Target: peptidylprolyl isomerase from Winogradskyella sp.

Target sequence: MKYLLSIILIVSIPFVTNAQDKAEEISPQLIEANANDITSEYNKKLFLTGVQLPLFKKKVSEFLYKAEGIKNSLSGKEKLDALYLLQTEEAKYMQDILTQTQYRQYLKLRSNIQPLERS

Starting binder sequence: QISSRKRRRVRRLIRILRRLPARGRKYLRGLEDAEDDEDLENVLELIADTLADDEEVQEAIREIRQQ

Predicted structure:
């Protein structure tokens, strides 16, 4: 439990790559491109307003950064459990951005647009 | 899929929305692209929420939802 939270916090601080000089580096350009694509898929169904859209994309980008750190640090069940908790946290922030009707539909769309596992 | 009668009622809603400013017209593609009753109902929920103050829109939605 503590270690999963610590790993999540490390992922939310992108400078970890400098301190560790690790083999993999989180690419901001790839994260932003993926966030754009994911946000576009949700927007097709939710019709986000001009105010909602950048806030929604920012949260998707934050999720993707944290998810990359989890994928790089954990495997198997521990990875999936951490990703599930992260997705739950993302949803809490989306609830503040979306209307009640949009949020209900967002929750139903997640399994198709942002699956926790690729298969 | 969506029945012929329901498609006709959806076309009426589309005509109503086309006369409205941008807040109504943004849903047109969603209505046109709906492939089944679930897709359609999801769009209708969003329209009904956003345009709650437009009685003509609300009545058109009620007609689409009728059996």
């Amino acid at each position: 439990m503590k270690y999963l939270l610590s790993i999540i916090l490390i992922v939310s601080i992108p400078f970890v790559t400098n301190a560790q000089d690790k083999a993999e580096e989180i690419s901001p350009q790839l994260i932003e491109a993926n966030a754009n694509d994911i946000t576009s898929e949700y927007n097709k169904k939710l019709f986000l307003t001009g105010v909602q859209l950048p806030l929604f994309k920012k949260k998707v980008s934050e999720f993707l950064y944290k998810a990359e750190g989890i994928k790089n640090s954990l495997s198997g069940k521990e990875k999936l459990d951490a990703l599930y908790l992260l997705q739950t946290e993302e949803a809490k922030y989306m609830q503040d951005i979306l209307t009640q009707t949009q949020y209900r539909q967002y929750l139903k769309l997640r399994s198709n647009i942002q699956p926790l596992e690729r298969s | 899929q969506i029945s012929s009668r329901k498609r006709r009622r959806v076309r009426r809603l589309i005509r109503i929305l086309r006369r409205l400013p941008a807040r109504g017209r943004k849903y047109l593609r969603g209505l046109e692209d709906a492939e089944d009753d679930e897709d359609l109902e999801n769009v209708l929920e969003l329209i009904a929420d956003t345009l709650a103050d437009d009685e003509e829109v609300q009545e058109a939605i009620r007609e689409i939802r009728q059996q």

All structures and binding outcomes described here were predicted computationally, and none was measured.

## Mutant 1: D49E

Binder D49, in helix 3, rested against target T101. The prediction was that, should D49E be made, recognition of the target would improve. E49 lay against target T99 and T101 and hydrogen-bonded to both, including the T101 backbone. The extra methylene probably brought the carboxylate within reach of these donors. This mutant became the parent sequence.

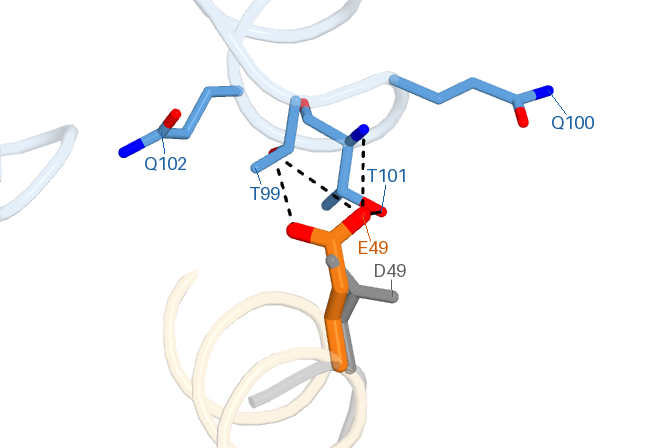
D49E beside target T99, Q100, T101 and Q102, with the old side chain gray, the new one orange and target residues blue, as in all close-ups. Throughout, dashed lines are the polar contacts of just the one model drawn; the discussion ignores those that don't recur across predictions.

## Mutant 2: N42Q + E45D

In binder helix 3, N42 touched target Q105 and shared a backbone hydrogen bond with it, while E45 formed a salt bridge with target R104 and a hydrogen bond with Q105. The computed outcome of N42Q + E45D was a strongly destabilized complex. Q42 retained the asparagine's contacts. D45 kept the salt bridge but lost Q105, perhaps because aspartate was too short to serve both partners. The parent sequence was kept.

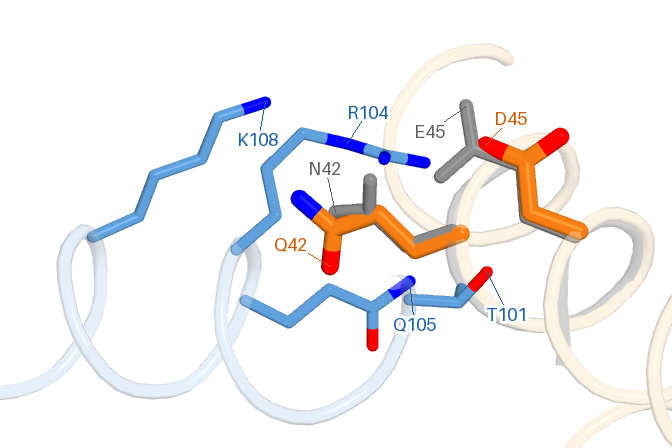
N42Q + E45D near target T101, R104, Q105 and K108.

## Mutant 3: E45D + E49D

These replacements shortened the binder glutamates that engaged target R104 and Q105 (E45) and T99 and T101 (E49). Adding them was expected to make binding much weaker. The binder could not be placed reliably on the target. Both charges were conserved, which suggested that reach mattered as well as charge. Neither replacement was retained.

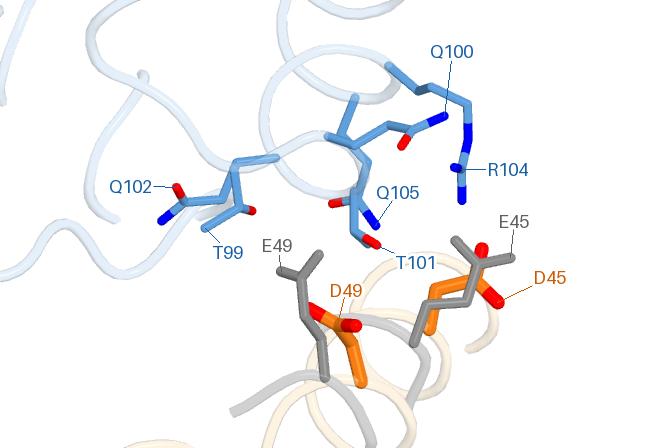
E45D + E49D with target T99 to Q102, R104 and Q105.

## Mutant 4: Y27W + E45D

Binder Y27, in helix 2, leaned on F47 in a target loop, and binder E45 linked target R104 and Q105. This mutant's affinity was estimated to be far lower than that of the parent sequence, which stayed in place. W27 still met F47, while D45 again held R104 without Q105. The missing hydrogen bond was a plausible cause, although the bulkier ring could also have contributed.

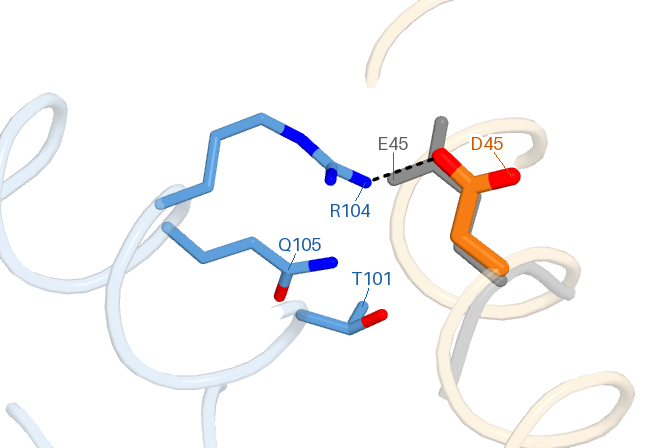
E45D near target T101, R104 and Q105.

## Mutant 5: N42R + E45D

Binder N42 and E45 both contacted target Q105, and E45 also paired with R104. Should both replacements be made, recognition was predicted to deteriorate. R42 kept its Q105 contacts but pressed against target K45, bringing positive charges together. D45 lost its salt bridge and hydrogen bond and only grazed target T101 and Q105. Either change could have hurt, though the contacts did not explain why the setback was milder than in the earlier E45D mutants. The parent sequence was kept.

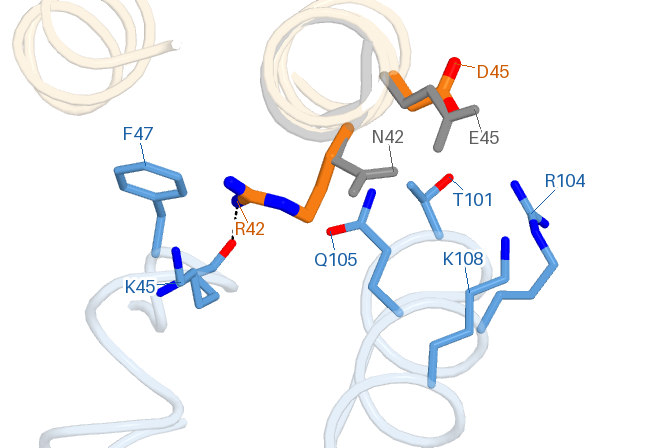
N42R + E45D among target K45, F47, T101, R104, Q105 and K108.

## Mutant 6: L46T

Binder L46, in helix 3, nestled among the target's L46, F47, T101, Q102 and Q105. The modelled outcome of L46T was a severely destabilized complex, and it was dropped. No dependable binding position emerged. Threonine is smaller, more polar and less suited to helices, so it probably filled this central site poorly.

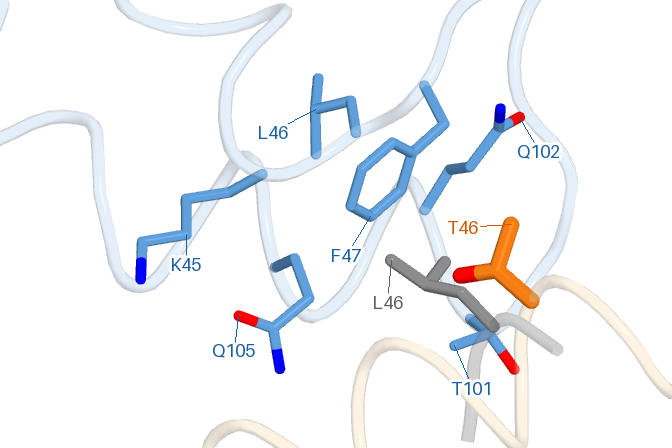
Binder L46T with target K45, L46, F47, T101, Q102 and Q105.

## Mutant 7: K26S + E45L

Binder K26, in helix 2, lay along target F47 and hydrogen-bonded to its backbone, while binder E45 engaged target R104 and Q105. Adding K26S + E45L was expected to weaken binding greatly. S26 hardly reached F47, and L45 merely brushed target T101 and Q105. Serine likely offered too little surface, and leucine cannot form a salt bridge, but the two effects could not be separated. Both replacements were discarded.

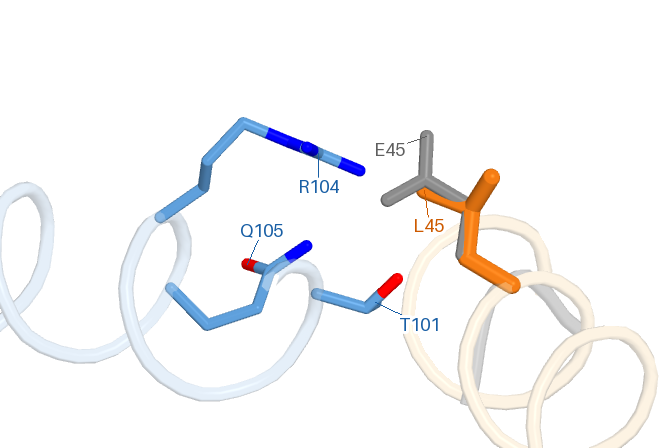
E45L near target T101, R104 and Q105.

## Mutant 8: Y27K

The ring of binder Y27 sat against target F47. The Y27K mutant's affinity was estimated to be far below that of the parent sequence, so tyrosine stayed. The modelled arrangement of the complex was uncertain. A flexible, charged lysine was presumably a poor substitute for a broad aromatic surface next to phenylalanine.

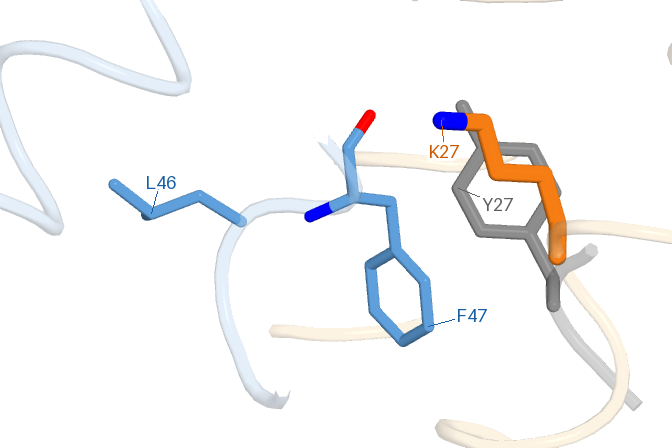
Y27K, overlaid on the parent sequence's pose, beside target L46 and F47.

## Mutant 9: E45Q + L46A

Binder E45 paired with target R104 and hydrogen-bonded to Q105, and binder L46 filled the site between target F47 and the helix carrying Q105. Should E45Q + L46A be made, recognition was predicted to deteriorate sharply. No trustworthy placement was found. Losing the charge, losing the hydrophobic bulk, or both could have been responsible. The parent sequence was unchanged.

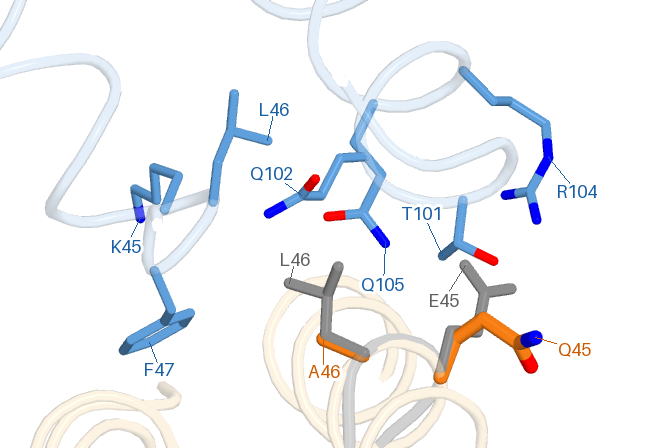
Binder E45Q + L46A, overlaid on the parent sequence's pose, with target K45 to F47, T101, Q102, R104 and Q105.

## Mutant 10: E49M

Binder E49 accepted hydrogen bonds from target T99 and T101. The computed outcome of E49M was a much less stable complex, and glutamate was retained. The binder's position on the target was left unresolved. Methionine has similar length but is a poor hydrogen-bond acceptor, suggesting that the carboxylate was needed along with the reach.

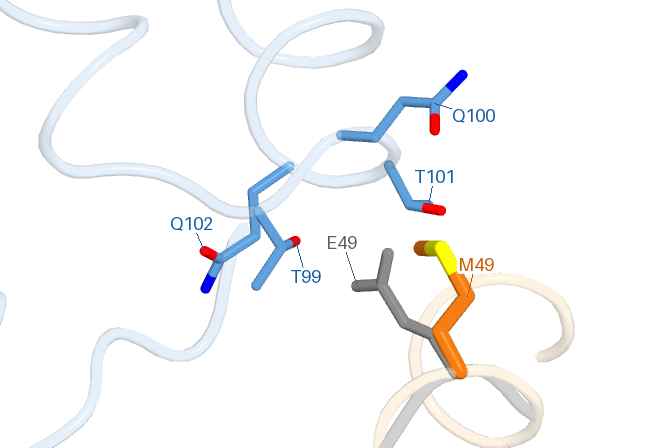
E49M, overlaid on the parent sequence's pose, near target T99 to Q102.

## Mutant 11: E45R + E49D

Binder E45 complemented the charge of target R104, and E49 reached target T99 and T101. Adding E45R + E49D was expected to make binding far weaker. The prediction gave no reliable complex. Arginine would probably repel R104, while aspartate undid the gain of mutant 1. The pair was not carried forward.

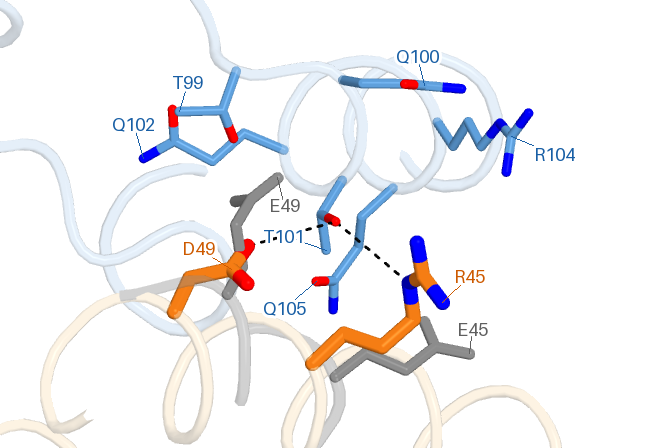
E45R + E49D with target T99 to Q102, R104 and Q105.

## Mutant 12: Y27H + E38K

Binder Y27 contacted target F47, and binder E38, in helix 3, had only marginal contact with target K108. This mutant's affinity was estimated to be much lower than that of the parent sequence, which was kept. Its placement was doubtful. The smaller, more polar histidine may have covered F47 poorly, and K38 may have repelled K108.

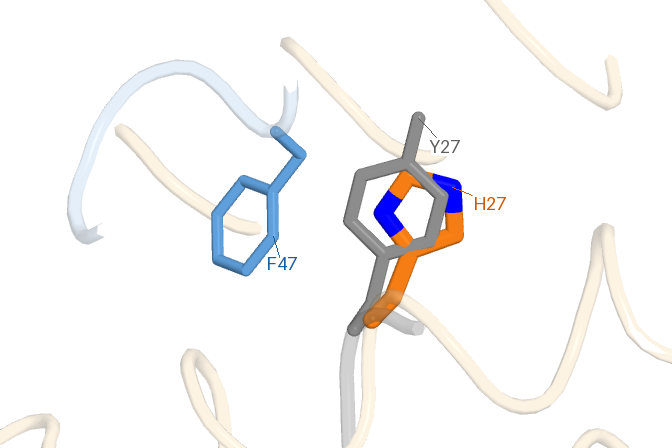
Y27H, overlaid on the parent sequence's pose, beside target F47.

## Mutant 13: L46Y + E49D

Binder L46 occupied the site bordered by target F47 and Q102, and E49 hydrogen-bonded to target T99 and T101. Should these replacements be made, recognition was predicted to worsen greatly. No convincing binding position was obtained. Tyrosine may have been too large or polar for the site, but E49D also removed a favorable glutamate. Neither was adopted.

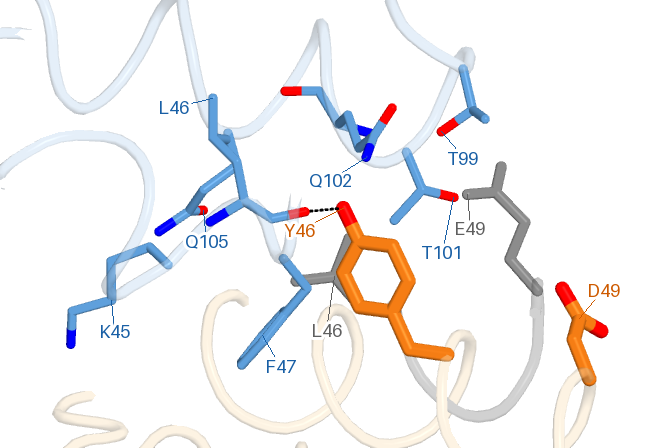
Binder L46Y + E49D with target K45 to F47, T99, T101, Q102 and Q105.

## Mutant 14: L46F + E49D

Binder L46 touched target L46, F47, T101, Q102 and Q105, while E49 engaged target T99 and T101. The modelled outcome of L46F + E49D was strong destabilization, and the parent sequence stood. F46 touched the same residues as leucine. D49 hydrogen-bonded to T101 and paired with target R104, but lost T99.

Elsewhere, binder K26 lost target F47, and binder N42 traded its backbone hydrogen bond with Q105 for a bond to the backbone of target K45. The larger ring may have shifted the binder, though its effect was not isolated from E49D.

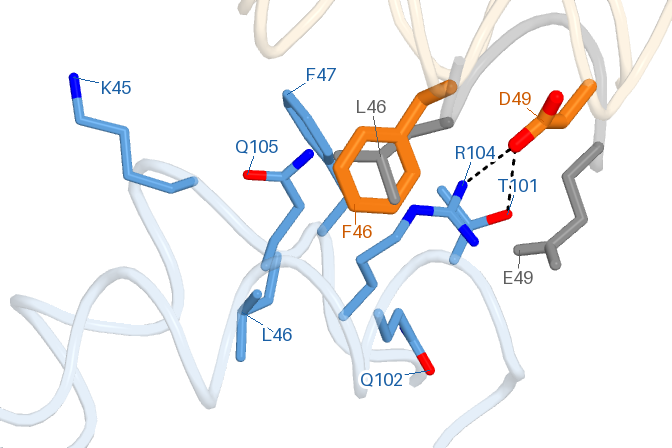
Binder L46F + E49D with target K45 to F47, T101, Q102, R104 and Q105.

## Mutant 15: N42D + L46A

Binder N42 lay against target Q105, and binder L46 filled the neighboring site beside target F47. Adding N42D + L46A was expected to make binding much weaker, and the pair was dropped. The binder could not be positioned with confidence. Alanine probably left a cavity, which would obscure any effect of the new charge.

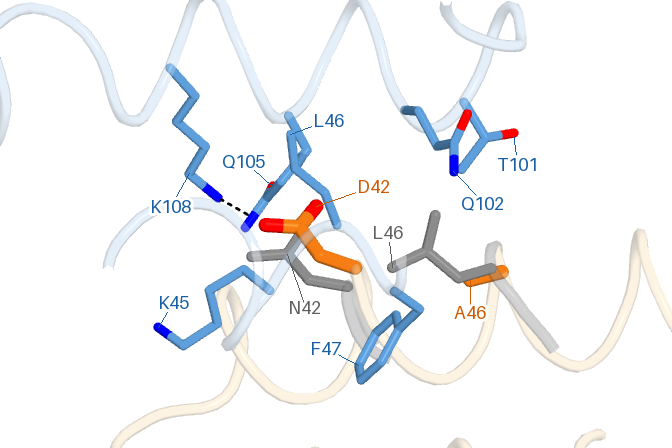
Binder N42D + L46A with target K45 to F47, T101, Q102, Q105 and K108.

## Mutant 16: Y27I + N42H

Binder Y27 rested on target F47, and N42 contacted target Q105. This mutant's affinity was estimated to fall far short of the parent sequence's, so it was set aside. The complex had no dependable geometry. Isoleucine lacks the flat ring that seemed to suit F47, and histidine may have crowded Q105, but neither was tested alone.

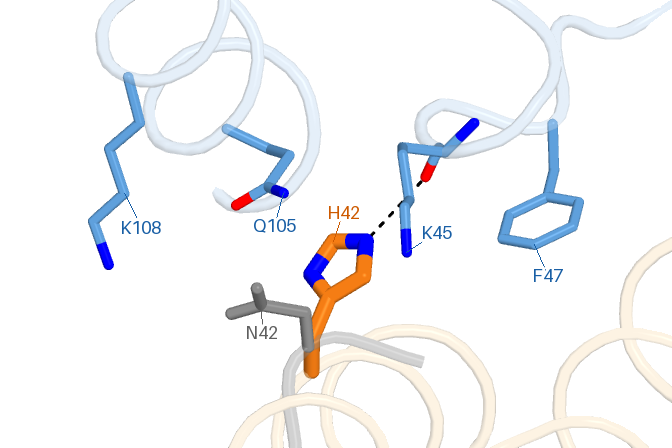
N42H near target K45, F47, Q105 and K108.

## Mutant 17: N42D + I64V

Binder N42 touched target Q105 and shared a backbone hydrogen bond with it, whereas I64, in helix 4, had no lasting target contact. Should N42D + I64V be made, recognition was predicted to improve. D42 preserved the Q105 contacts and added a salt bridge to target K108, while V64 remained uninvolved.

Adding charge with little change in shape was the likeliest explanation, although an indirect effect of I64V was not excluded. This also pointed to L46A as the liability in mutant 15. Both replacements entered the parent sequence.

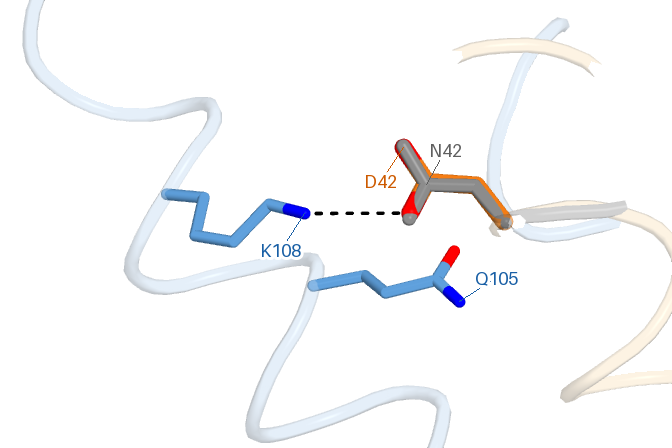
N42D beside target Q105 and K108.

## Mutant 18: R23E + K26R

In binder helix 2, R23 made no persistent target contact, while K26 lay against target F47 and hydrogen-bonded to its backbone. The computed outcome of R23E + K26R was a more stable complex, and both replacements were kept. E23 made no persistent contact either, and R26 stayed against F47 without the hydrogen bond. The contacts did not explain the gain, and neither replacement could be credited alone.

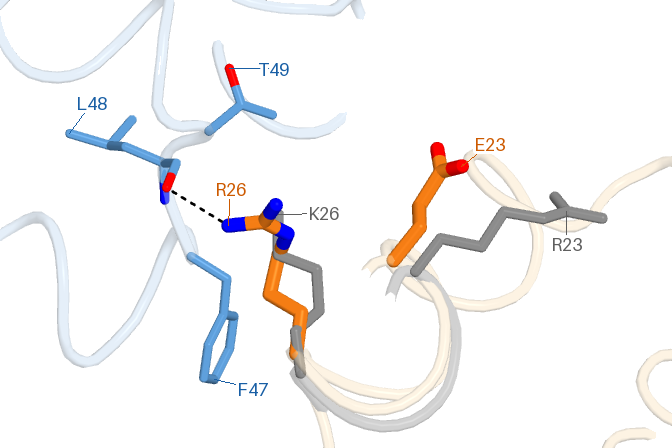
R23E + K26R with target F47, L48 and T49.

## Final design and target preferences

Mutant 18 was the best design overall, carrying R23E + K26R + N42D + D49E + I64V. It was predicted to bind far better than the starting design, with a confidently modelled interface.

Final binder sequence: QISSRKRRRVRRLIRILRRLPAEGRRYLRGLEDAEDDEDLEDVLELIAETLADDEEVQEAIREVRQQ

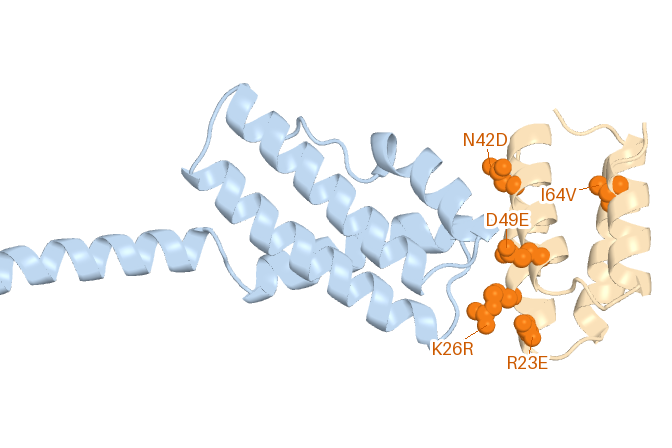
The final complex, with the target pale blue, the binder pale orange and side chains that differ from the start shown as orange spheres.

The predictions favored a hydrophobic anchor flanked by acidic residues on binder helix 3. Leucine at binder position 46 suited the site formed by target L46, F47, T101, Q102 and Q105. Glutamate at 45 reached both target R104 and Q105, and glutamate at 49 reached target T99 and T101. Aspartate at 42 paired with target K108, and the unchanged binder D39 paired with target K45 in the final model. On helix 2, the predictions favored covering target F47 with tyrosine at 27 and a long side chain, arginine or lysine, at 26.

The predictions argued against shortening or neutralizing the glutamates at binder positions 45 and 49, placing positive charge at 42 or 45, using smaller or aromatic residues at 46, and replacing Y27. The clearest evidence came from the single replacements at 27, 46 and 49, while the other preferences were inferred from paired replacements.